User: The target is the plasmid maintenance system killer protein from Rhodospirillales, possibly one domain of it, and the binder is a nanobody. Both are numbered sequentially along the chains shown, not by an antibody scheme.

Target sequence: MINTYKNAKTRKVHETGEPKGSKGLDGERAARVLDILDAADGLNALPVLASYRVHKLKGDRDGQWSITVNLPWTVCFMPTDQGWDDVEITDYHKG

Starting binder sequence: DVQLQASGGGSVQAGGSLRLSCVASQNISSFIVMGWYRQVPGSQRERVALIGKKMTVYAGSVEGRFTISRDNAKNSIYLQMNNLKPEDSAVYYCRATGSKLYWGQGTQVTVSS

Here is the predicted structure of the unmutated complex.
């Protein structure tokens, strides 16, 4: 279950399915990913489909995990014993 | 195309109860998540309750008062709303998460003090 969102924009996308100014974001797909994450009980309950590319992050985001929405957009989150913290829709692969 | 029909709204006095129903046009076991959202005029929709395969999630403002349930045989989810408060007044929407994000039509809940 989602404990906290990193920002209000992520929460609003989750609740409405609208991209809320994030250009190129598939807002409906983002809301579906967030529903899946919110209803998941632990990392092993997350989808295994290759298109989601669920994986642990390294470097500046060490300890975070990622689910792909539509490239370059992902959902990043911090797993805890009580659910998911700092849930954020982001393009962290800037380059 | 999936259709969701929400019903069971109405007017009650504070402290009362209502039961919302949402019927899907196809087998709901194929959805990953279903749930209820609500909206008051001038505000964004907010999450009320979600039901997944093994887990339910509630908004803090309704926890202990509302119960979401699922009946796969009737292709339905329900929201039992007890001890209703005026701040629960809203249009309630059913939502299902499958290959797409599906919304039902709203049903009005009005709680008078």
């Amino acid at each position: 279950m989602i404990n906290t969102y990193k920002n209000a924009k992520t929460r609003k996308v989750h609740e409405t399915g609208e991209p809320k100014g994030s250009k190129g974001l598939d807002g409906e797909r983002a809301a579906r990913v967030l529903d899946i994450l919110d209803a998941a009980d632990g990392l092993n309950a997350l989808p295994v489909l290759a298109s989601y590319r669920v994986h642990k992050l390294k470097g500046d985001r060490d300890g975070q995990w990622s689910i792909t929405v539509n490239l370059p957009w992902t959902v990043c989150f911090m797993p805890t014993d009580q659910g998911w913290d700092d849930v954020e829709i982001t393009d962290y692969h800037k380059g | 195309d999936v259709q969701l029909q929400a019903s069971g709204g109405g007017s009650v006095q504070a402290g009362g109860s209502l039961r919302l129903s949402c019927v899907a046009s196809q087998n709901i076991s194929s959805f990953i998540v279903m749930g209820w959202y609500r909206q008051v005029p001038g505000s964004q929709r907010e999450r009320v309750a979600l039901i997944g395969k093994k887990m339910t999630v509630y908004a803090g403002s309704v926890e202990g008062r509302f119960t979401i349930s699922r009946d796969n045989a009737k292709n339905s989810i329900y929201l039992q709303m007890n001890n209703l408060k005026p701040e629960d007044s809203a249009v309630y929407y059913c939502r299902a998460t499958g290959s797409k994000l599906y919304w039902g039509q709203g049903t009005q809940v009005t709680v008078s003090s």

The structures and the outcomes discussed here all come from computer prediction; no binding has been measured in a laboratory. Round one takes the starting design as the reference and makes two mutations in the binder's CDR3, S99N and L101T. What happens?

Advisor: The modelled interface deteriorates sharply, so the reference stays. In it, L101 lies against A31 and R32 on a target helix, while S99 only grazes R32. With N99 and T101 the model no longer settles on a trustworthy placement, so new contacts can't be read. One likely factor is that threonine offers less greasy surface than leucine, but the two mutations came together.

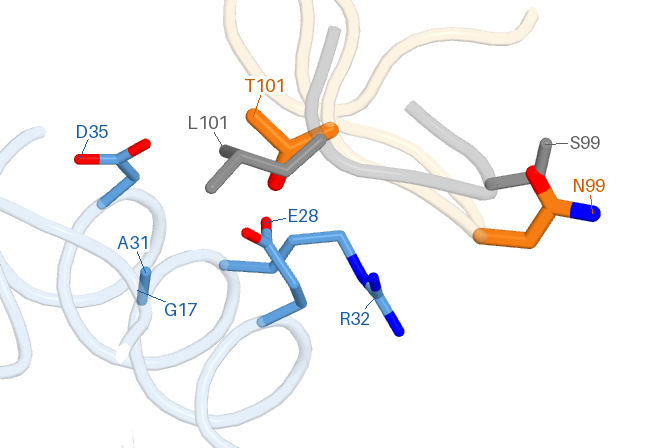
Close-up of S99N and L101T near target residues A31, R32 and D35, with the old side chains in gray, the new ones in orange and the target's residues in blue. Only one of the repeated predictions is pictured each time, with dashes for its possible hydrogen bonds; the discussion ignores those that don't recur across predictions.

User: Round two changes the same two CDR3 positions differently: S99E and L101Y. How does that pair do?

Advisor: The modelled interface deteriorates again, plainly though less drastically, and the reference is unchanged. E99 could in principle attract the positive charge of target R32, and Y101 brings an aromatic ring to the spot where L101 covers A31 and R32. Neither yields a placement the model trusts. Perhaps the larger, partly polar tyrosine fits this patch less well than leucine, though E99 may share the blame.

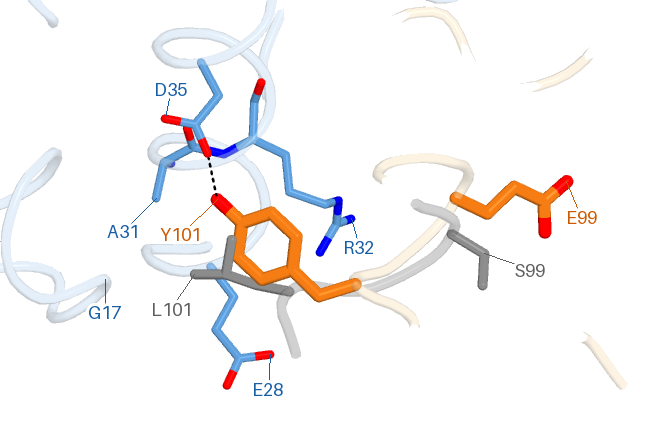
Close-up of S99E and L101Y near target residues A31, R32 and D35.

User: Round three moves to the start of CDR3, with R95Y and T97W. Does the reference survive?

Advisor: It does: the modelled interface deteriorates sharply. In the reference, the R95 side chain hydrogen-bonds to the backbone of target H14 and E15 and forms a salt bridge with D35. T97 sits against R32 and D35 and also hydrogen-bonds to D35. The variant has no reliable pose. Tyrosine carries no positive charge to pair with D35, a plausible part of the loss, but T97W is an equally open suspect.

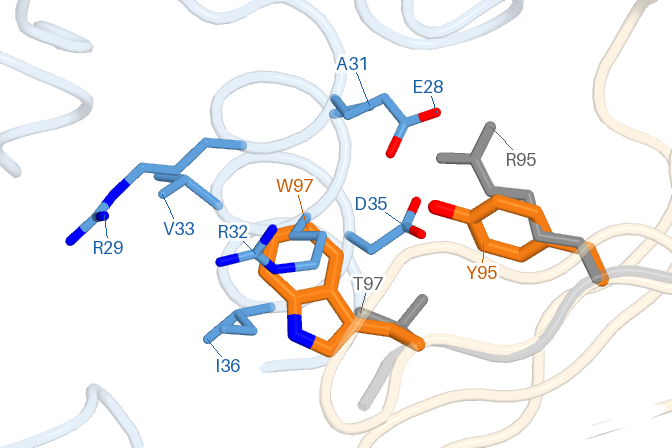
Close-up of R95Y and T97W near target residues R32 and D35, with the variant laid onto the earlier design's pose.

User: Round four turns to CDR2, with M55Y and V57K. What do they do?

Advisor: The modelled interface improves greatly, and both mutations join the reference. M55 lay against target A39 and D41; Y55 lies against M1 and A39. V57 touched only M1, whereas K57 keeps that contact, hydrogen-bonds to the backbone of I2 and forms a salt bridge with D38. The framework shifts too: R47 gives up its own salt bridge with D38 but bonds to Y5 and E15, and Q44 gains a hydrogen bond to K20. A positive side chain beside an acidic residue probably helps, though Y55's share can't be separated.

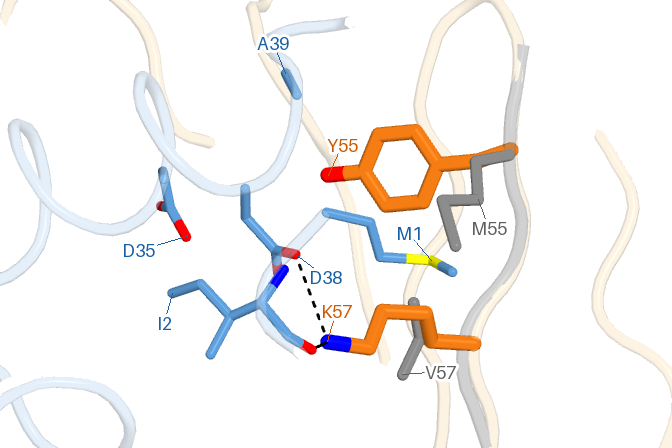
Close-up of M55Y and V57K near target residues M1, I2, D38 and A39, with the old binder laid onto the new pose.

User: Round five starts from that updated reference and tries Y55F in CDR2 with L101K in CDR3. What is the result?

Advisor: The modelled interface deteriorates sharply, and Y55 and L101 stay. Y55F removes only a hydroxyl from a ring resting on target M1 and A39. L101K is the more drastic swap, replacing a greasy side chain on A31 and R32 with a charged one. Lysine and R32 are both positive, so repulsion may contribute. The model gives no dependable pose to confirm that.

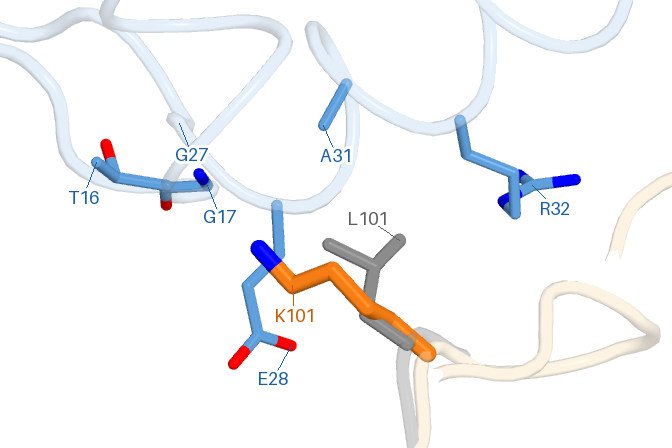
Close-up of L101K near target residues A31 and R32, with the variant laid onto the earlier design's pose.

User: Round six pairs two CDR3 mutations, R95K and L101F. The first keeps the positive charge and the second keeps a greasy side chain. Is that enough?

Advisor: No, the modelled interface deteriorates sharply and the reference holds. R95 serves several partners at once: the backbone of target H14 and E15, and the acid of D35. Lysine has the charge but fewer groups for hydrogen bonding, so it may not replace all of that. Phenylalanine is also bulkier than the leucine on A31 and R32. The pose is unreliable, and the pair leaves the two effects entangled.

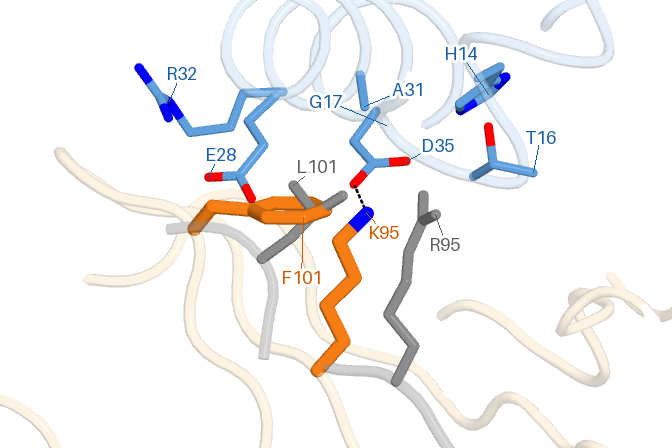
Close-up of R95K and L101F near target residues H14, A31, R32 and D35.

User: Round seven goes back to the two CDR2 positions, with Y55I and K57S. How does the reference compare?

Advisor: The reference stays well ahead; the modelled interface deteriorates sharply. This time the new contacts can be read. I55 only grazes target A39, A40 and D41, and S57 only grazes M1 and D38, so K57's salt bridge with D38 and its bond to the backbone of I2 are gone. R47 picks up a salt bridge with D38, but that doesn't make up the difference. Serine is short and uncharged, which probably explains much of the lost contact at 57.

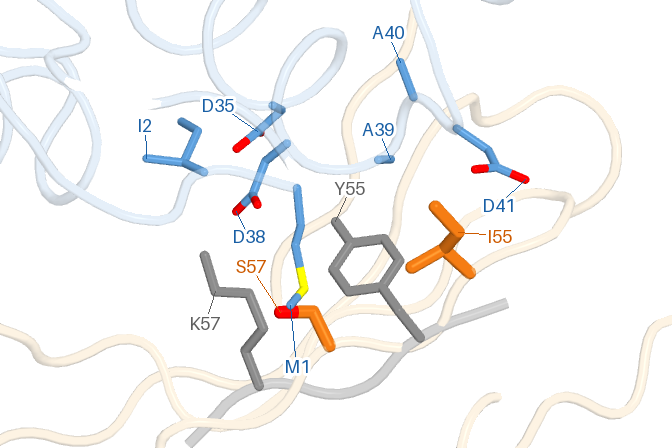
Close-up of Y55I and K57S near target residues M1, I2, D38, A39 and D41.

User: Round eight combines V33L in CDR1 with S99N in CDR3. Any effect?

Advisor: Hardly any: the modelled interface stays about level, so neither mutation is carried forward. V33 sits against target D35, and the longer L33 reaches A39 as well. N99 skims R32 just as S99 did. Y55 also gains a hydrogen bond to the backbone of D38. The contacts look slightly richer, yet they don't translate into a better prediction, and nothing in them says why.

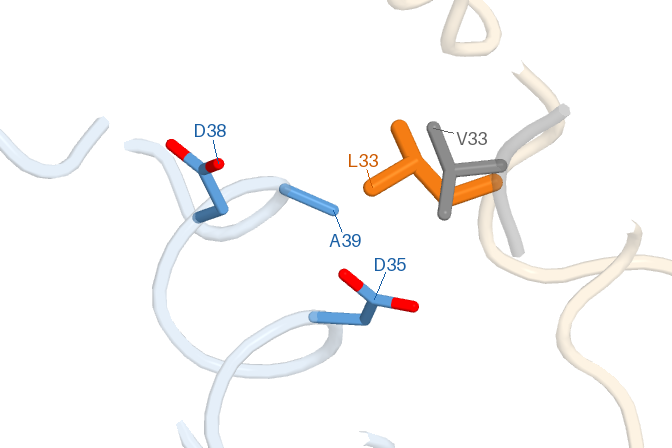
Close-up of V33L near target residues D35, D38 and A39.

User: Round nine puts T97Y and S99P into CDR3. What does the model make of them?

Advisor: The modelled interface deteriorates sharply, and the reference remains. T97 is a small side chain that both touches target R32 and D35 and hydrogen-bonds to D35. Tyrosine also has a hydroxyl, but on a much larger ring that may not fit the same space. Proline at 99 could stiffen the loop as well. Without a confident pose, the damage can't be assigned to either one.

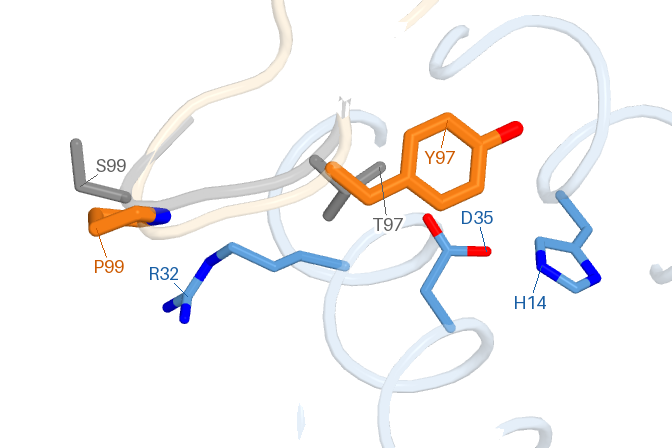
Close-up of T97Y and S99P near target residues H14, R32 and D35, with the variant laid onto the earlier design's pose.

User: Round ten takes L50Q in CDR2 and G98W in CDR3. Where does that lead?

Advisor: The modelled interface improves, and both mutations enter the reference. L50 only brushed target D38, while Q50 hydrogen-bonds to it; a polar side chain plausibly suits an acidic neighbour better than a greasy one. At 98, the new contact is a hydrogen bond from the backbone of W98 to R32, not one made by the ring. R47 regains its salt bridge with D38 and loses its bond to Y5, while Q44 now rests on K12. The gain belongs to the pair.

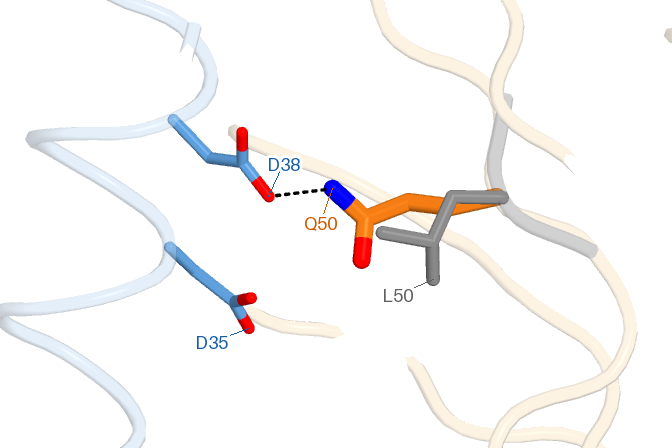
Close-up of L50Q near target residues D35 and D38.

User: Round eleven changes CDR2 again, with Q50T and Y55H. Better or worse?

Advisor: The modelled interface improves again, and T50 and H55 replace Q50 and Y55 in the reference. T50 has no steady contact with the target, so the hydrogen bond from Q50 to D38 is evidently dispensable here. Y55 had been resting on D38 and A39; H55 lies against M1 and D41 and hydrogen-bonds to D41. Histidine's polar ring suits an acidic partner, which may account for the gain, though Q50T came with it.

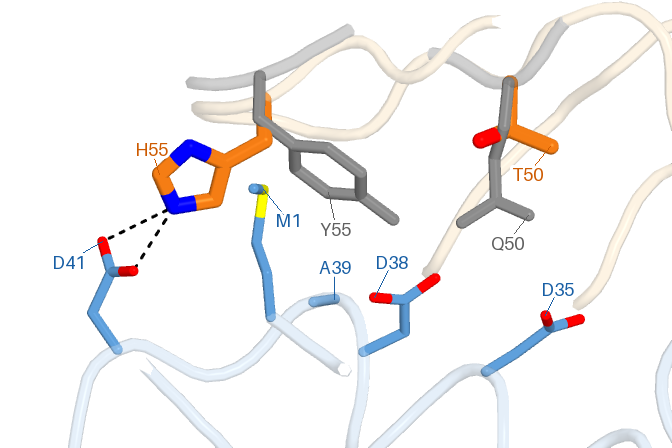
Close-up of Q50T and Y55H near target residues M1, D38, A39 and D41.

User: Round twelve tries I32P in CDR1 and K54R in CDR2. How do they fare?

Advisor: The modelled interface deteriorates sharply, so I32 and K54 stay. The contacts alone don't predict this. P32 still touches target I36, as I32 did, and R54 gains a salt bridge with D41, which K54 had only skimmed. The recorded loss is elsewhere: L101 no longer lies against R32. Proline restricts the backbone, so it may disturb the CDR1 loop, but that is a guess.

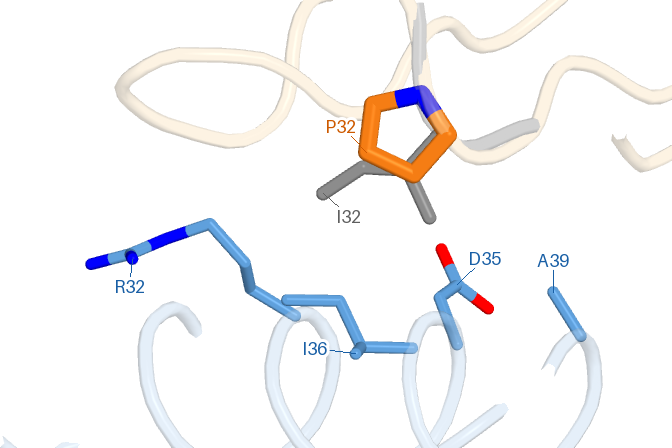
Close-up of I32P near target residues R32, D35, I36 and A39.

User: Round thirteen makes T97I and S99D in CDR3. What follows?

Advisor: The modelled interface deteriorates sharply, and the reference is kept. Isoleucine is branched like threonine but has no hydroxyl, so its side chain can't hydrogen-bond to target D35; that is a likely weakness. S99 now bonds to R32 through its backbone, and it is unclear whether D99 would preserve this, since the pose isn't dependable.

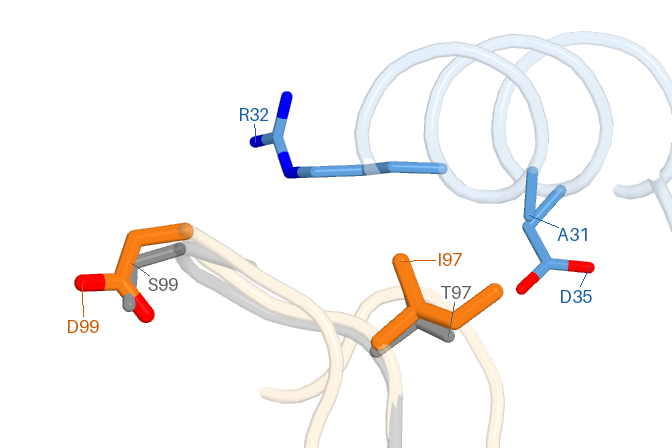
Close-up of T97I and S99D near target residues A31, R32 and D35, with the variant laid onto the earlier design's pose.

User: Round fourteen has R95F and K100D, both in CDR3. And the outcome?

Advisor: Another sharp deterioration of the modelled interface; R95 and K100 remain. Phenylalanine can neither pair with the charge of target D35 nor hydrogen-bond through its side chain to the backbone of H14 and E15, which probably matters most. K100 merely skims R32, so K100D removes little direct contact, but its reversed charge can't be ruled out as a contributor.

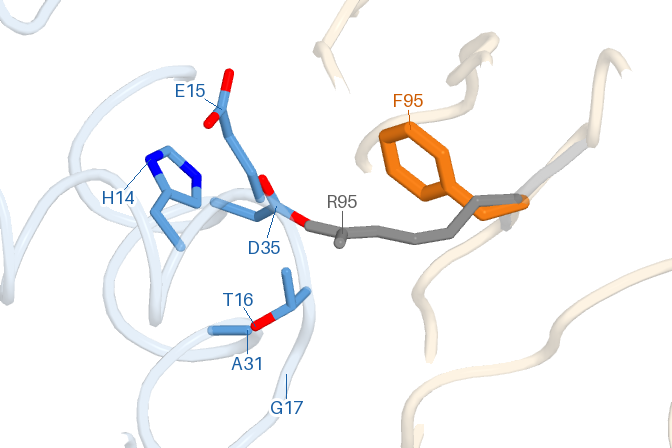
Close-up of R95F near target residues H14, E15 and D35, with the variant laid onto the earlier design's pose.

User: Round fifteen tests T97N and S99H. Asparagine is small and polar, so does it stand in for threonine?

Advisor: Not in this pairing: the modelled interface deteriorates sharply and the reference is unchanged. Asparagine can hydrogen-bond, but it lacks threonine's methyl group, so position 97 may need both features to sit against target R32 and D35. S99H is a second possible cause, and no trustworthy pose separates them.

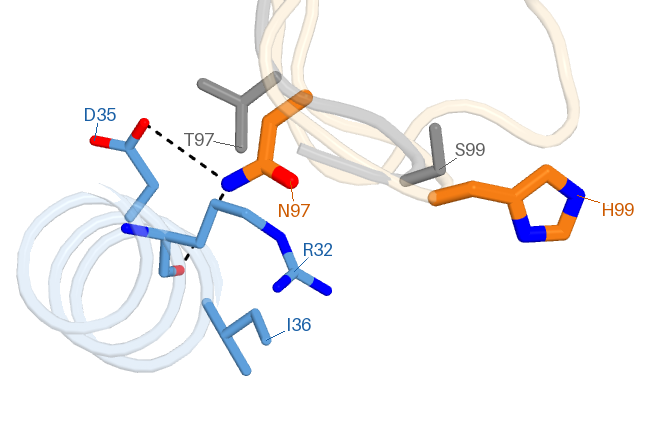
Close-up of T97N and S99H near target residues R32, D35 and I36.

User: Round sixteen joins H55N in CDR2 with T97K in CDR3. What changes?

Advisor: The modelled interface deteriorates sharply, leaving H55 and T97 in place. H55 was touching target M1 and D41 and hydrogen-bonding to D41; N55 is polar but has no ring. K97 could be drawn to D35, yet it also brings a positive charge close to R32, which may be unfavourable. The model finds no firm pose, so the blame stays shared.

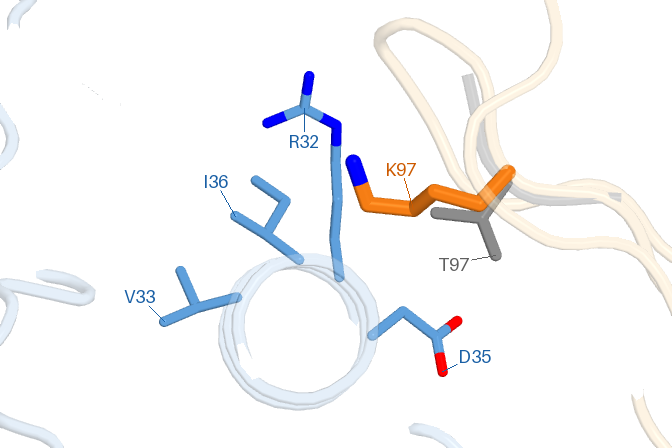
Close-up of T97K near target residues R32, D35 and I36, with the variant laid onto the earlier design's pose.

User: Round seventeen pairs V33G in CDR1 with R95Y in CDR3. Does the reference change?

Advisor: No, the modelled interface deteriorates sharply. Glycine has no side chain to lie against target D35 as V33 does, and Y95 can't supply the positive charge that R95 offers the same residue. Both probably weaken the hold on D35, but the unreliable pose doesn't show how much each costs.

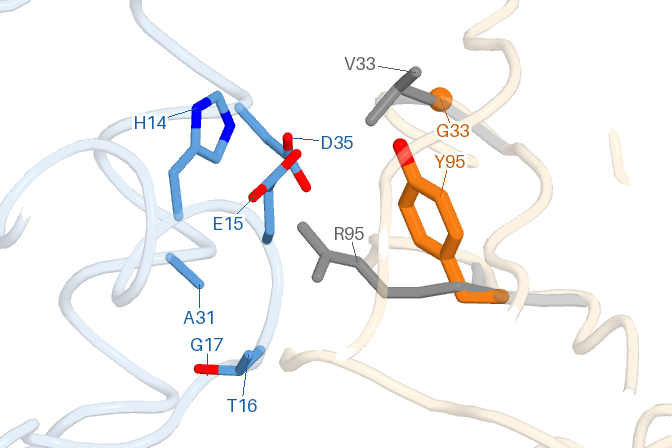
Close-up of V33G and R95Y near target residues H14, E15 and D35, with the variant laid onto the earlier design's pose.

User: That is the last round. Which design stands as the best overall?

Advisor: The reference from round eleven. It differs from the start by L50T, M55H, V57K and G98W, and its modelled interface is greatly improved over the starting one.

Final binder sequence: DVQLQASGGGSVQAGGSLRLSCVASQNISSFIVMGWYRQVPGSQRERVATIGKKHTKYAGSVEGRFTISRDNAKNSIYLQMNNLKPEDSAVYYCRATWSKLYWGQGTQVTVSS

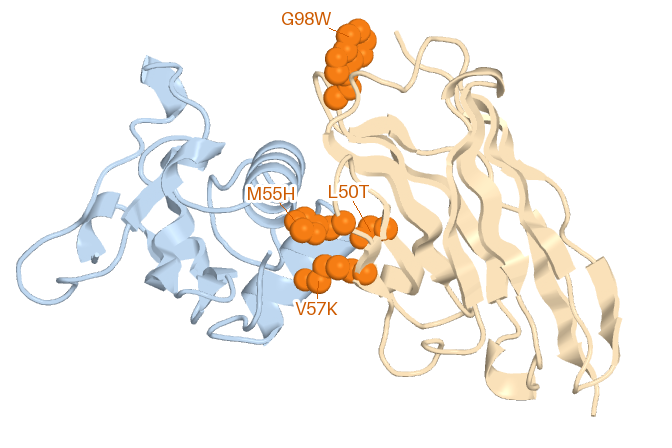
The whole final complex, with the target in pale blue, the binder in pale orange and the side chains that differ from the start as orange spheres.

User: So what does this target want from a binder?

Advisor: The predictions favor positive and hydrogen-bonding side chains facing the target's acidic residues, with small greasy contacts between them. R95 is the central example, reaching D35 and the backbone of H14 and E15. Tyrosine, phenylalanine and even lysine there all accompany sharp losses, though always beside a second mutation. K57 serves D38 and the backbone of I2, helped by R47, so a short neutral side chain at 57 is best avoided. At 55, a ring that can hydrogen-bond looks best: histidine, which reaches D41, is in the strongest design, and tyrosine came before it.

T97 appears to need threonine's small size, methyl and hydroxyl together, as tryptophan, tyrosine, isoleucine, asparagine and lysine all came with sharp losses. L101 is best left as leucine against A31 and R32; threonine, tyrosine, lysine and phenylalanine all came with losses. I32 covers I36, and proline there is a risk. V33 tolerates leucine, while glycine is doubtful.

Other positions are looser. Position 50 does well without a steady contact, and W98 contributes a backbone bond to R32. S99 accepts asparagine in one pairing, but its other replacements appear only in losing pairs. Because mutations came in twos, these preferences are inferences from predictions, most secure where several different pairings agree.